Client: The target is a Rep family protein from Eubacterium, and the binder is a 70-residue minibinder. These are the sequences.
Target: MKKSKNSKAKGQPSKSRLLCMLLYPGDNQAHKNALDTLYKYYQTLTVCHDKDTYLYDETDEDGNIIHSAGELKKPHYHVLVQFRNPRYISGVAKELGVEEHLIQKCNSFDSYVIYMTHRDEPMKYQYELKDLKGTLIDRALRVLEVPETNEEKFFNIQNWIISHPNAQYKDLGEYVSTYGYFSFFMRYQSYFKEVFYERKCSNKYDYVERSKKS
Starting binder: MFDLDRLERRFGPDPAFRRLFEEFKRSYRALEATIDPDSPRFRWAALSLFRLFRFLVSEARRARRARRRR

Predicted complex (target, then binder):
Amino acid sequence: MKKSKNSKAKGQPSKSRLLCMLLYPGDNQAHKNALDTLYKYYQTLTVCHDKDTYLYDETDEDGNIIHSAGELKKPHYHVLVQFRNPRYISGVAKELGVEEHLIQKCNSFDSYVIYMTHRDEPMKYQYELKDLKGTLIDRALRVLEVPETNEEKFFNIQNWIISHPNAQYKDLGEYVSTYGYFSFFMRYQSYFKEVFYERKCSNKYDYVERSKKS
Amino acid sequence: MFDLDRLERRFGPDPAFRRLFEEFKRSYRALEATIDPDSPRFRWAALSLFRLFRFLVSEARRARRARRRR
Repeated sequence: MKKSKNSKAKGQPSKSRLLCMLLYPGDNQAHKNALDTLYKYYQTLTVCHDKDTYLYDETDEDGNIIHSAGELKKPHYHVLVQFRNPRYISGVAKELGVEEHLIQKCNSFDSYVIYMTHRDEPMKYQYELKDLKGTLIDRALRVLEVPETNEEKFFNIQNWIISHPNAQYKDLGEYVSTYGYFSFFMRYQSYFKEVFYERKCSNKYDYVERSKKS
Repeated sequence: MFDLDRLERRFGPDPAFRRLFEEFKRSYRALEATIDPDSPRFRWAALSLFRLFRFLVSEARRARRARRRR
């Protein structure tokens, strides 16, 4: 995630609904402005890594120590953003006024949350749910506390359809993308489309009957 | 609407279906807590949840048969 191995594909830009980036808002006003824009207009998840340390001495080419083990790293923000429609990295970089190389395609929301918190690296400082900010917090909670089974994903999507009687199919698409269910949803899309269509028919009858009940 | 105790007796003991039933039960109880049980919306939602449960039980049976053929 923090480094892409697919540099050969840079000449063929791709779109993504899920991007991640590294920002330094304490030192860079453009990054501060970008962060504010992301919070205001987009579904985001951020963590400020202000307690990271160097795990071992780092040296320059001459062998001089430039960072000692235990030294505090420069504070930085890991940012995850979910778009309604696929976006080019270059377009997002231009919109935000951020260096394009700081933005990467995010292949897995769950994996990036694990990365943001260092759950997979026990020797590093462990960031917790209370350190995360943004509108995607509830989804991050599911990643950090209880891994979802396929059964849970199925029922969660079903329950969402039930609890959103006026939603458009596009809104369901946004939900499954935001909550990391997209691949699972696509595997069973025929089933969920049928349920969603039936919901519309039931909602129509329920609306008529609610009017009569009063 | 559903006799959850009867369903639990049928599906709860079998490890292949126990998790599915627990998810159904959780969803059904959440439905009871949030939607008027006398409404047509509740009836549709409850039947839709049960249909999902039956579908997943069928999928689990298919997977069990495939595993045994190996």
How does the starting design sit?

Consultant: It uses two of its helices. Helix 2 lies along a target helix that offers acids (E151, E152), aromatics (F154, F155) and polar groups (Q158, N159). Binder R19 pairs its charge with the target's E151, L20 rests against E151, F24 covers F155, and S27 hydrogen-bonds N159. One awkward spot is binder E23, an acid close to the target's E152.

Helix 3 crosses to a second target helix. Binder L49, L52, F55 and L56 form a greasy strip over the target's F154, F155, I162, Y188 and Y191. S48 hydrogen-bonds Q158, R51 pairs with E194 and E198, W44 covers I162, E198, R199 and S202, and R41 reaches P165 and the backbone of I162.

Everything here, structures and outcomes alike, is computed; no binding has been measured in the lab.

Client: Start with F24->V. What does F24 do in the baseline?

Consultant: It lays its ring on the target's F155. With valine, the design ranks worse, and the model no longer places the complex clearly enough to read contacts. Valine is smaller and has no ring, so it probably covers F155 poorly. The baseline stays as it is.

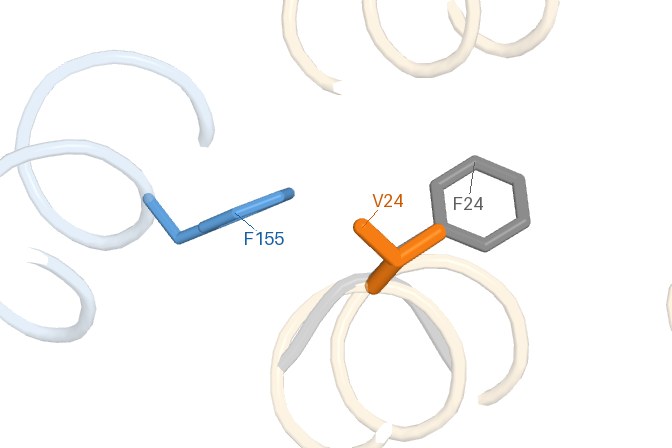
F24->V, with the old binder side chain in gray, the new one in orange and the target's F155 in blue. Throughout, dashed lines are the polar contacts of just the one model drawn; the text follows the consensus of the predictions, so the two can differ.

Client: Next round, L56->D on helix 3.

Consultant: L56 sits against the target's F154 and F155. Predicted affinity falls with aspartate, and again the contacts can't be read reliably. A likely reason is that a charged group is poorly suited to a spot between two aromatic rings. L56 stays.

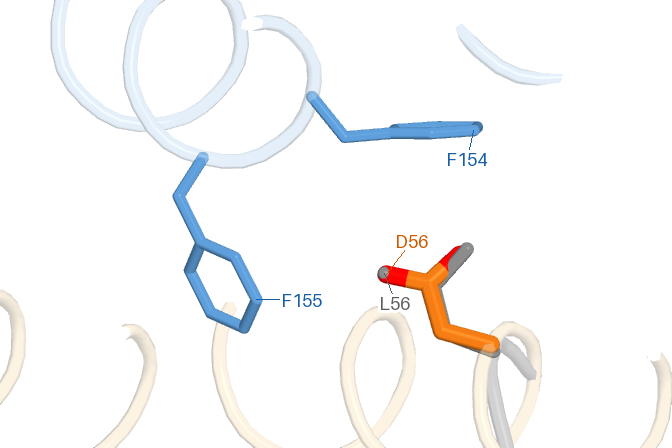
L56->D beside the target's F154 and F155.

Client: Then three swaps together: R19->L/R51->M/F53->I.

Consultant: R19 pairs with the target's E151, R51 pairs with E194 and E198, and F53 only grazes F155. The trio ranks worse, without a trustworthy pose. Two positive charges facing target acids are gone, which may be part of the cause, but the round can't separate the three swaps. None is kept.

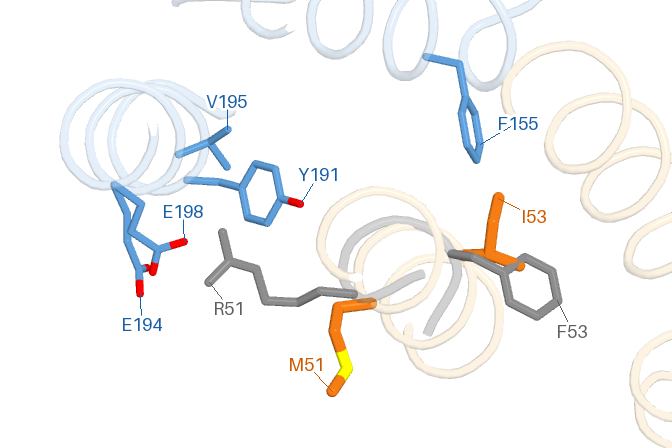
R51->M and F53->I near the target's F155, Y191, E194, V195 and E198.

Client: What about W44->V?

Consultant: W44 spreads over the target's I162, E198, R199 and S202. Its replacement is predicted to be harmful, and the new side chain's contacts are unclear. Valine is far smaller than tryptophan, so it probably can't span the same patch. W44 remains in the baseline.

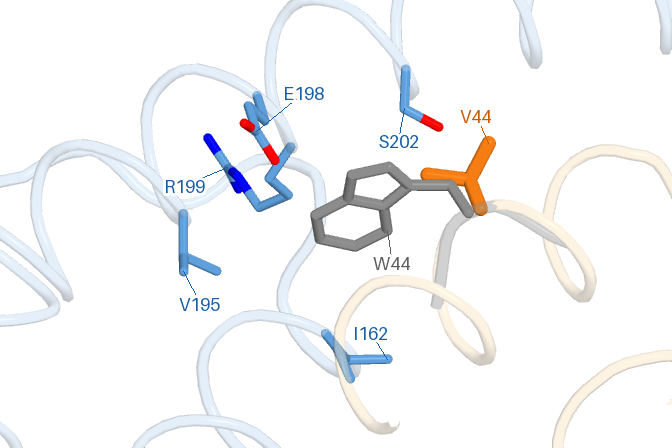
W44->V facing the target's I162, V195, E198, R199 and S202.

Client: The next combination is R19->K/D36->E/F53->I.

Consultant: R19 holds its salt bridge to the target's E151, D36 sits in a loop with no lasting target contact, and F53 touches F155 lightly. This set also ranks worse, with no dependable contacts to inspect. Charge is preserved at 19 and 36, so a lost charge doesn't explain it. F53->I is the one swap shared with the earlier trio, which makes it a suspect and no more. The baseline is unchanged.

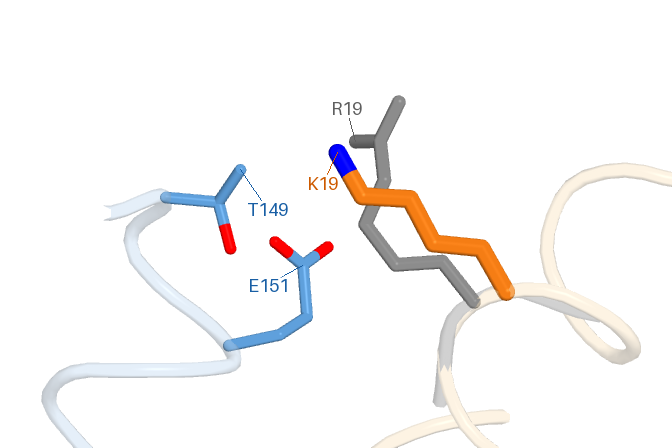
R19->K near the target's T149 and E151.

Client: Now L52->Y, in the middle of helix 3.

Consultant: L52 nestles among the target's F154, F155, Q158 and Y191, and its backbone hydrogen-bonds Y191. Tyrosine there ranks worse, and the modelled pose is too uncertain to interpret. The space may simply be too tight for a larger side chain. Leucine is retained.

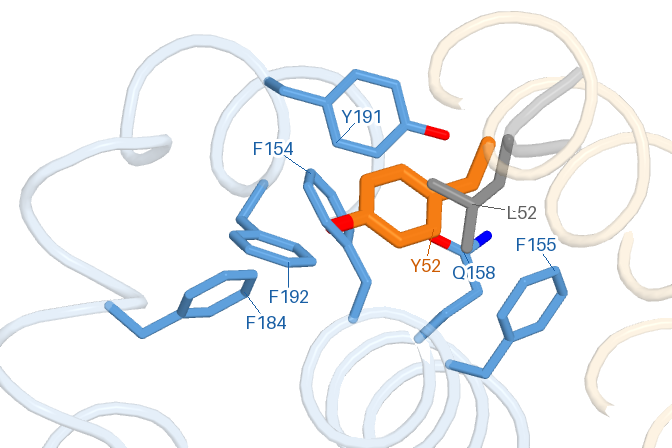
L52->Y among the target's F154, F155, Q158, F184, Y191 and F192.

Client: And L52->N at the same position, against the same neighbors?

Consultant: Predicted affinity falls here too, again without a reliable pose. Asparagine is closer to leucine in size, but it is polar, and that probably costs greasy contact with the target's aromatics. L52 stays put.

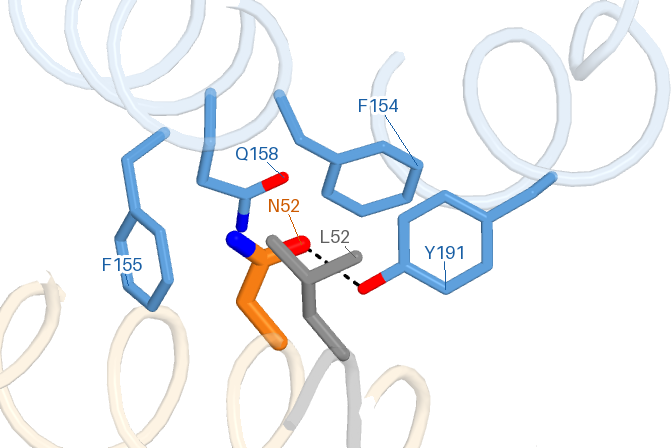
L52->N beside the target's F154, F155, Q158 and Y191.

Client: Another three at once: R26->S/S48->P/L56->I.

Consultant: R26 brushes the target's F155, N156 and N159, S48 hydrogen-bonds Q158, and L56 covers F154 and F155. Together the swaps are predicted to be harmful, and the new contacts can't be resolved. Proline tends to disrupt a helix, and position 48 is inside one, so it is a plausible culprit, though not an isolated one. Nothing carries forward.

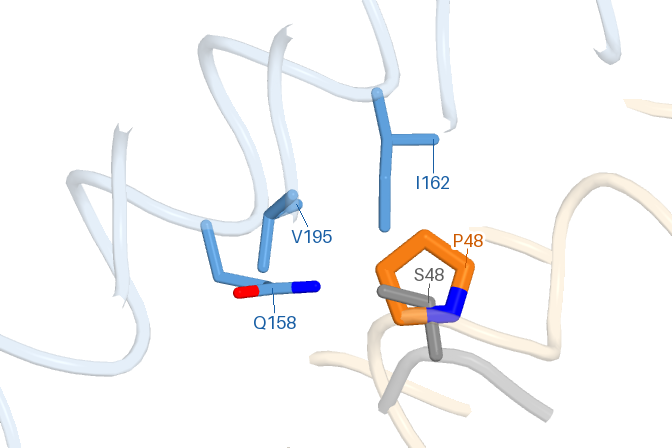
S48->P near the target's Q158, I162 and V195.

Client: Back to helix 2, with L20->I.

Consultant: L20 rests on the target's E151. Isoleucine ranks better, so I20 joins the baseline. Its modelled touch is light, on E151 and F155, and that doesn't explain the gain. The two residues are equally greasy and differ only in shape.

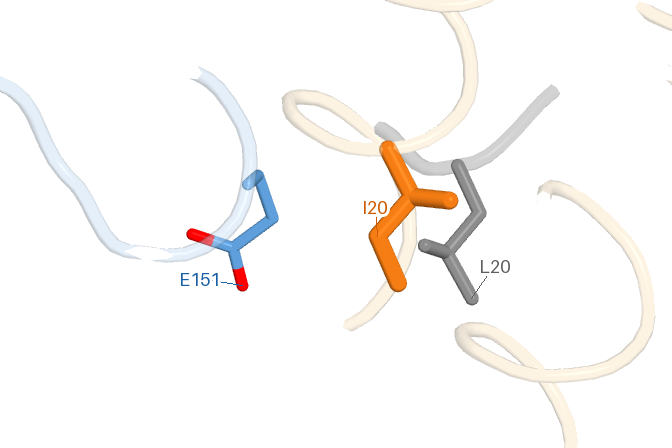
L20->I beside the target's E151.

Client: On that baseline, F24->M. F24 still covers the target's F155?

Consultant: It does, and so does methionine, yet the design ranks far worse. The contact list alone can't account for that. One inference is that a flexible chain is a poor substitute for an aromatic ring against F155. F24 is kept.

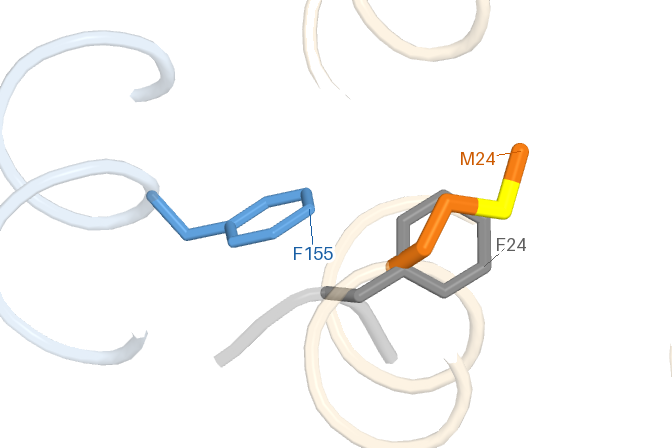
F24->M against the target's F155.

Client: Next, R26->V/L31->F/S48->N.

Consultant: In this baseline R26 hydrogen-bonds the target's N156, L31 just reaches I162, and S48 hydrogen-bonds Q158 through both its side chain and its backbone. Predicted affinity falls sharply. V26 finds no steady partner, F31 gains contact with N159 and I162, and N48 keeps only the backbone bond. Nearby, S27 comes away from F155. The lost polar contacts may outweigh what F31 adds, but no single swap can be blamed. The baseline holds.

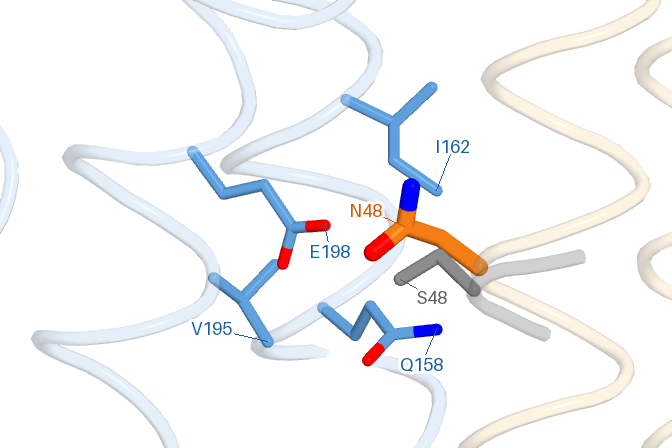
S48->N near the target's Q158, I162, V195 and E198.

Client: Then E23->F/F24->Y/R51->W.

Consultant: E23 lies against the target's E151, E152 and F155, with its charge near that of E152. F24 covers F155, and R51 pairs with E198. The set ranks far worse, and the model gives no clear view of the new side chains. Losing R51's charge opposite an acid could contribute, but the three effects are tangled. All three original residues stay.

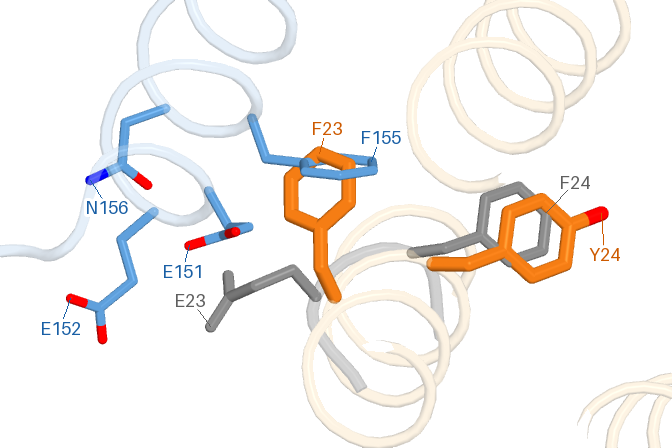
E23->F and F24->Y near the target's E151, E152, F155 and N156.

Client: A single swap again: F24->Q, with F24 still on the target's F155.

Consultant: Glutamine is predicted to be very harmful, and its contacts can't be read with confidence. It replaces a greasy ring with a polar chain, a likely mismatch for F155. The baseline keeps F24.

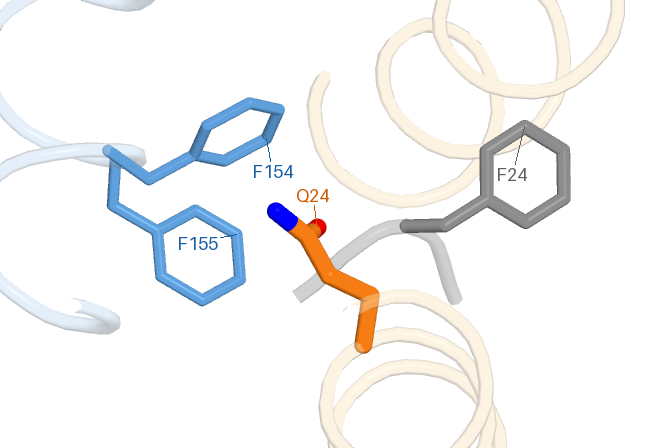
F24->Q near the target's F154 and F155.

Client: On helix 3, R41->Y.

Consultant: R41's side chain hydrogen-bonds the backbone of the target's I162 and lies on P165. With tyrosine, the design ranks far better, and Y41 enters the baseline. It keeps both of those contacts and adds R199 and Y207, while binder I35 now meets Y207 as well. Tyrosine probably suits this spot because it combines a broad ring with a polar hydroxyl.

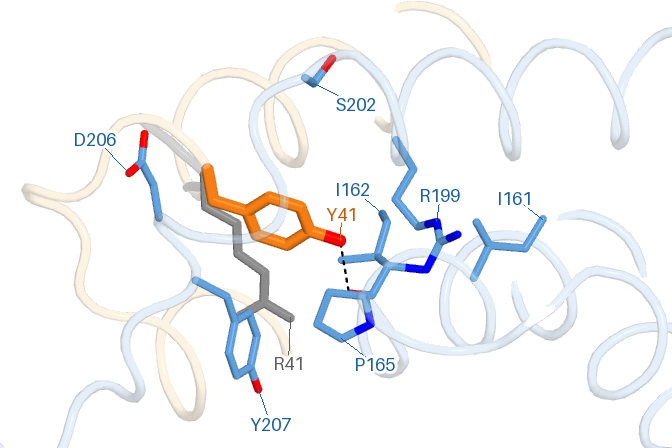
R41->Y among the target's I161, I162, P165, R199, S202, D206 and Y207.

Client: Next round, F55->R.

Consultant: F55 has only a light touch on the target's F154 in this baseline. Even so, the swap ranks far worse, and no confident contacts emerge for arginine. Trading a greasy ring for a charge beside F154 may be the problem, though so slight a contact hardly explains so large a drop. F55 stays for now.

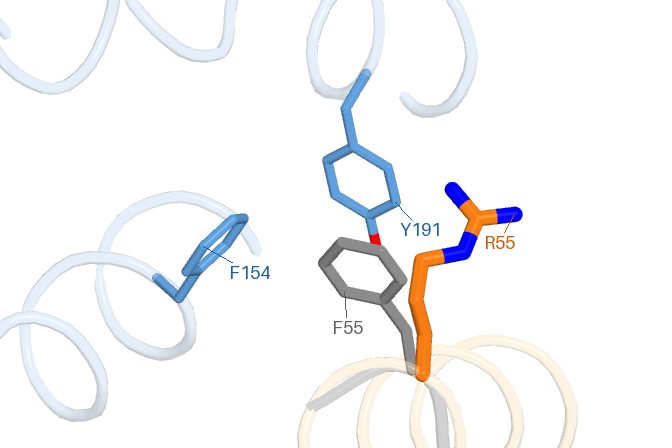
F55->R near the target's F154 and Y191.

Client: Three on helix 2: I20->S/E23->L/S27->N.

Consultant: I20 rests on the target's E151. E23 lies on E151, E152 and F155, with its charge close to E152. S27 touches F155 and hydrogen-bonds N159. The outcome is essentially level, so the baseline isn't replaced. S20 makes only light contact with E151 and F155, L23 keeps E23's neighbors without the like charge, and N27 stays on F155 but loses the bond to N159. R26 also loses its bond to N156. Gains and losses may be cancelling out.

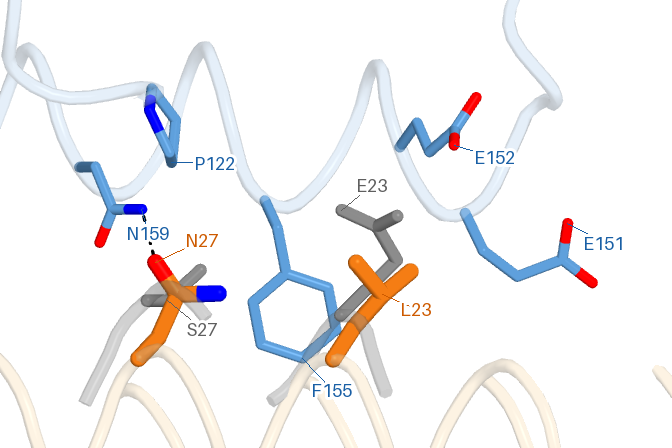
E23->L and S27->N near the target's P122, E151, E152, F155 and N159.

Client: And D36->E in the loop?

Consultant: D36 now lies against the target's V208, with a hydrogen bond between the two backbones. Glutamate is predicted to be harmless, ranking about the same, so D36 stays. It still rests on V208, though the backbone bond is no longer seen. The two acids share a charge and differ little in size, which probably explains the small effect.

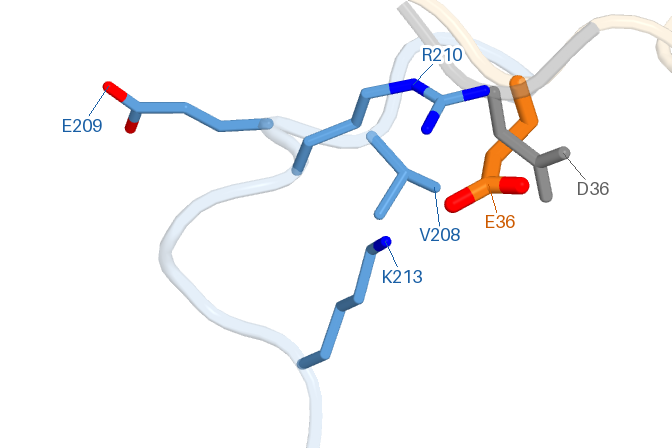
D36->E near the target's V208, E209, R210 and K213.

Client: Now E23->L/L49->Y/F55->R together.

Consultant: E23 has the same neighbors as before, including the like charge of the target's E152. L49 covers F155 and I162, and F55 grazes F154. The trio ranks better and becomes the baseline. L23 holds E23's contacts without the charge clash. Y49 keeps F155 and I162, adds Q158 and N159, and hydrogen-bonds N159. R55 now lies on Y191. In exchange, R19 leaves T149, R26 loses N156 and Y41 loses Y207. Since F55->R alone ranks far worse on the previous baseline, its partners probably make up for it, but how the credit divides is unknown.

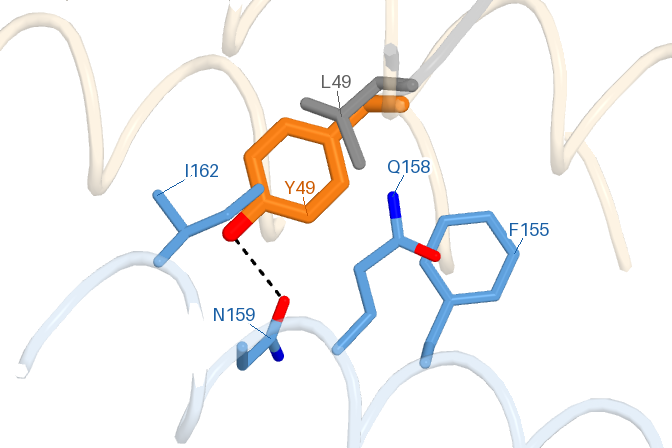
L49->Y beside the target's F155, Q158, N159 and I162.

Client: So which design is the overall best, and how does it differ from the start?

Consultant: It is this latest baseline, which carries L20->I, E23->L, R41->Y, L49->Y and F55->R. It ranks far better than the starting design, and its modelled interface is confident.
Final design: MFDLDRLERRFGPDPAFRRIFELFKRSYRALEATIDPDSPYFRWAALSYFRLFRRLVSEARRARRARRRR

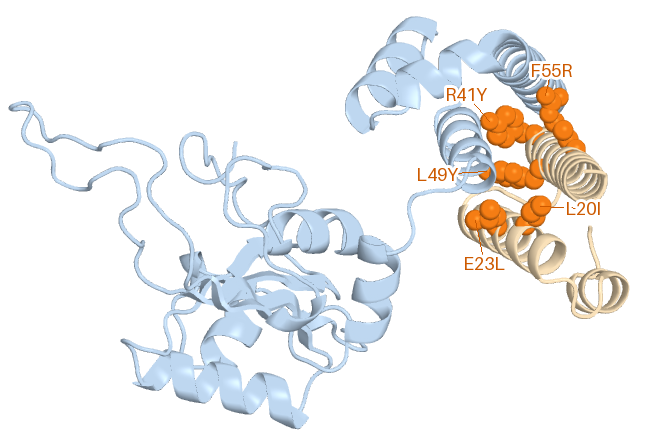
The whole final complex, target in pale blue and binder in pale orange, with the side chains that differ from the start (I20, L23, Y41, Y49, R55) as orange spheres.

Client: What, then, does this target want from a binder?

Consultant: The predictions favor an aromatic ring at binder position 24, over the target's F155. Valine, methionine and glutamine each rank worse there, and methionine does so even while keeping the contact. Tyrosine was tried only in company, so it remains open.

On helix 3, they favor leucine at 52, since both a larger and a more polar residue rank worse among F154, F155, Q158 and Y191. Position 56 wants a greasy side chain: aspartate alone is harmful, while isoleucine was never tested by itself. Position 44 wants something broad like tryptophan, not valine, across I162, E198, R199 and S202.

The clearest single gain is tyrosine at 41, which meets P165, R199 and the backbone of I162. Isoleucine at 20 also helps, for reasons the contacts don't show. Tyrosine at 49 and leucine at 23 look sensible, one bonding N159 and the other removing a like charge beside E152, but they rise together with R55. Arginine at 55 is best treated as dependent on its surroundings.

Some advice is softer. Keeping arginine at 51, opposite E198, and serine at 48, bonded to Q158, fits the results, but every swap there came with others. The same goes for R19 and F53. At 36, either acid appears acceptable.

What to avoid, then, is a charge at 56, a small side chain at 24 or 44, and polar or oversized replacements at 52.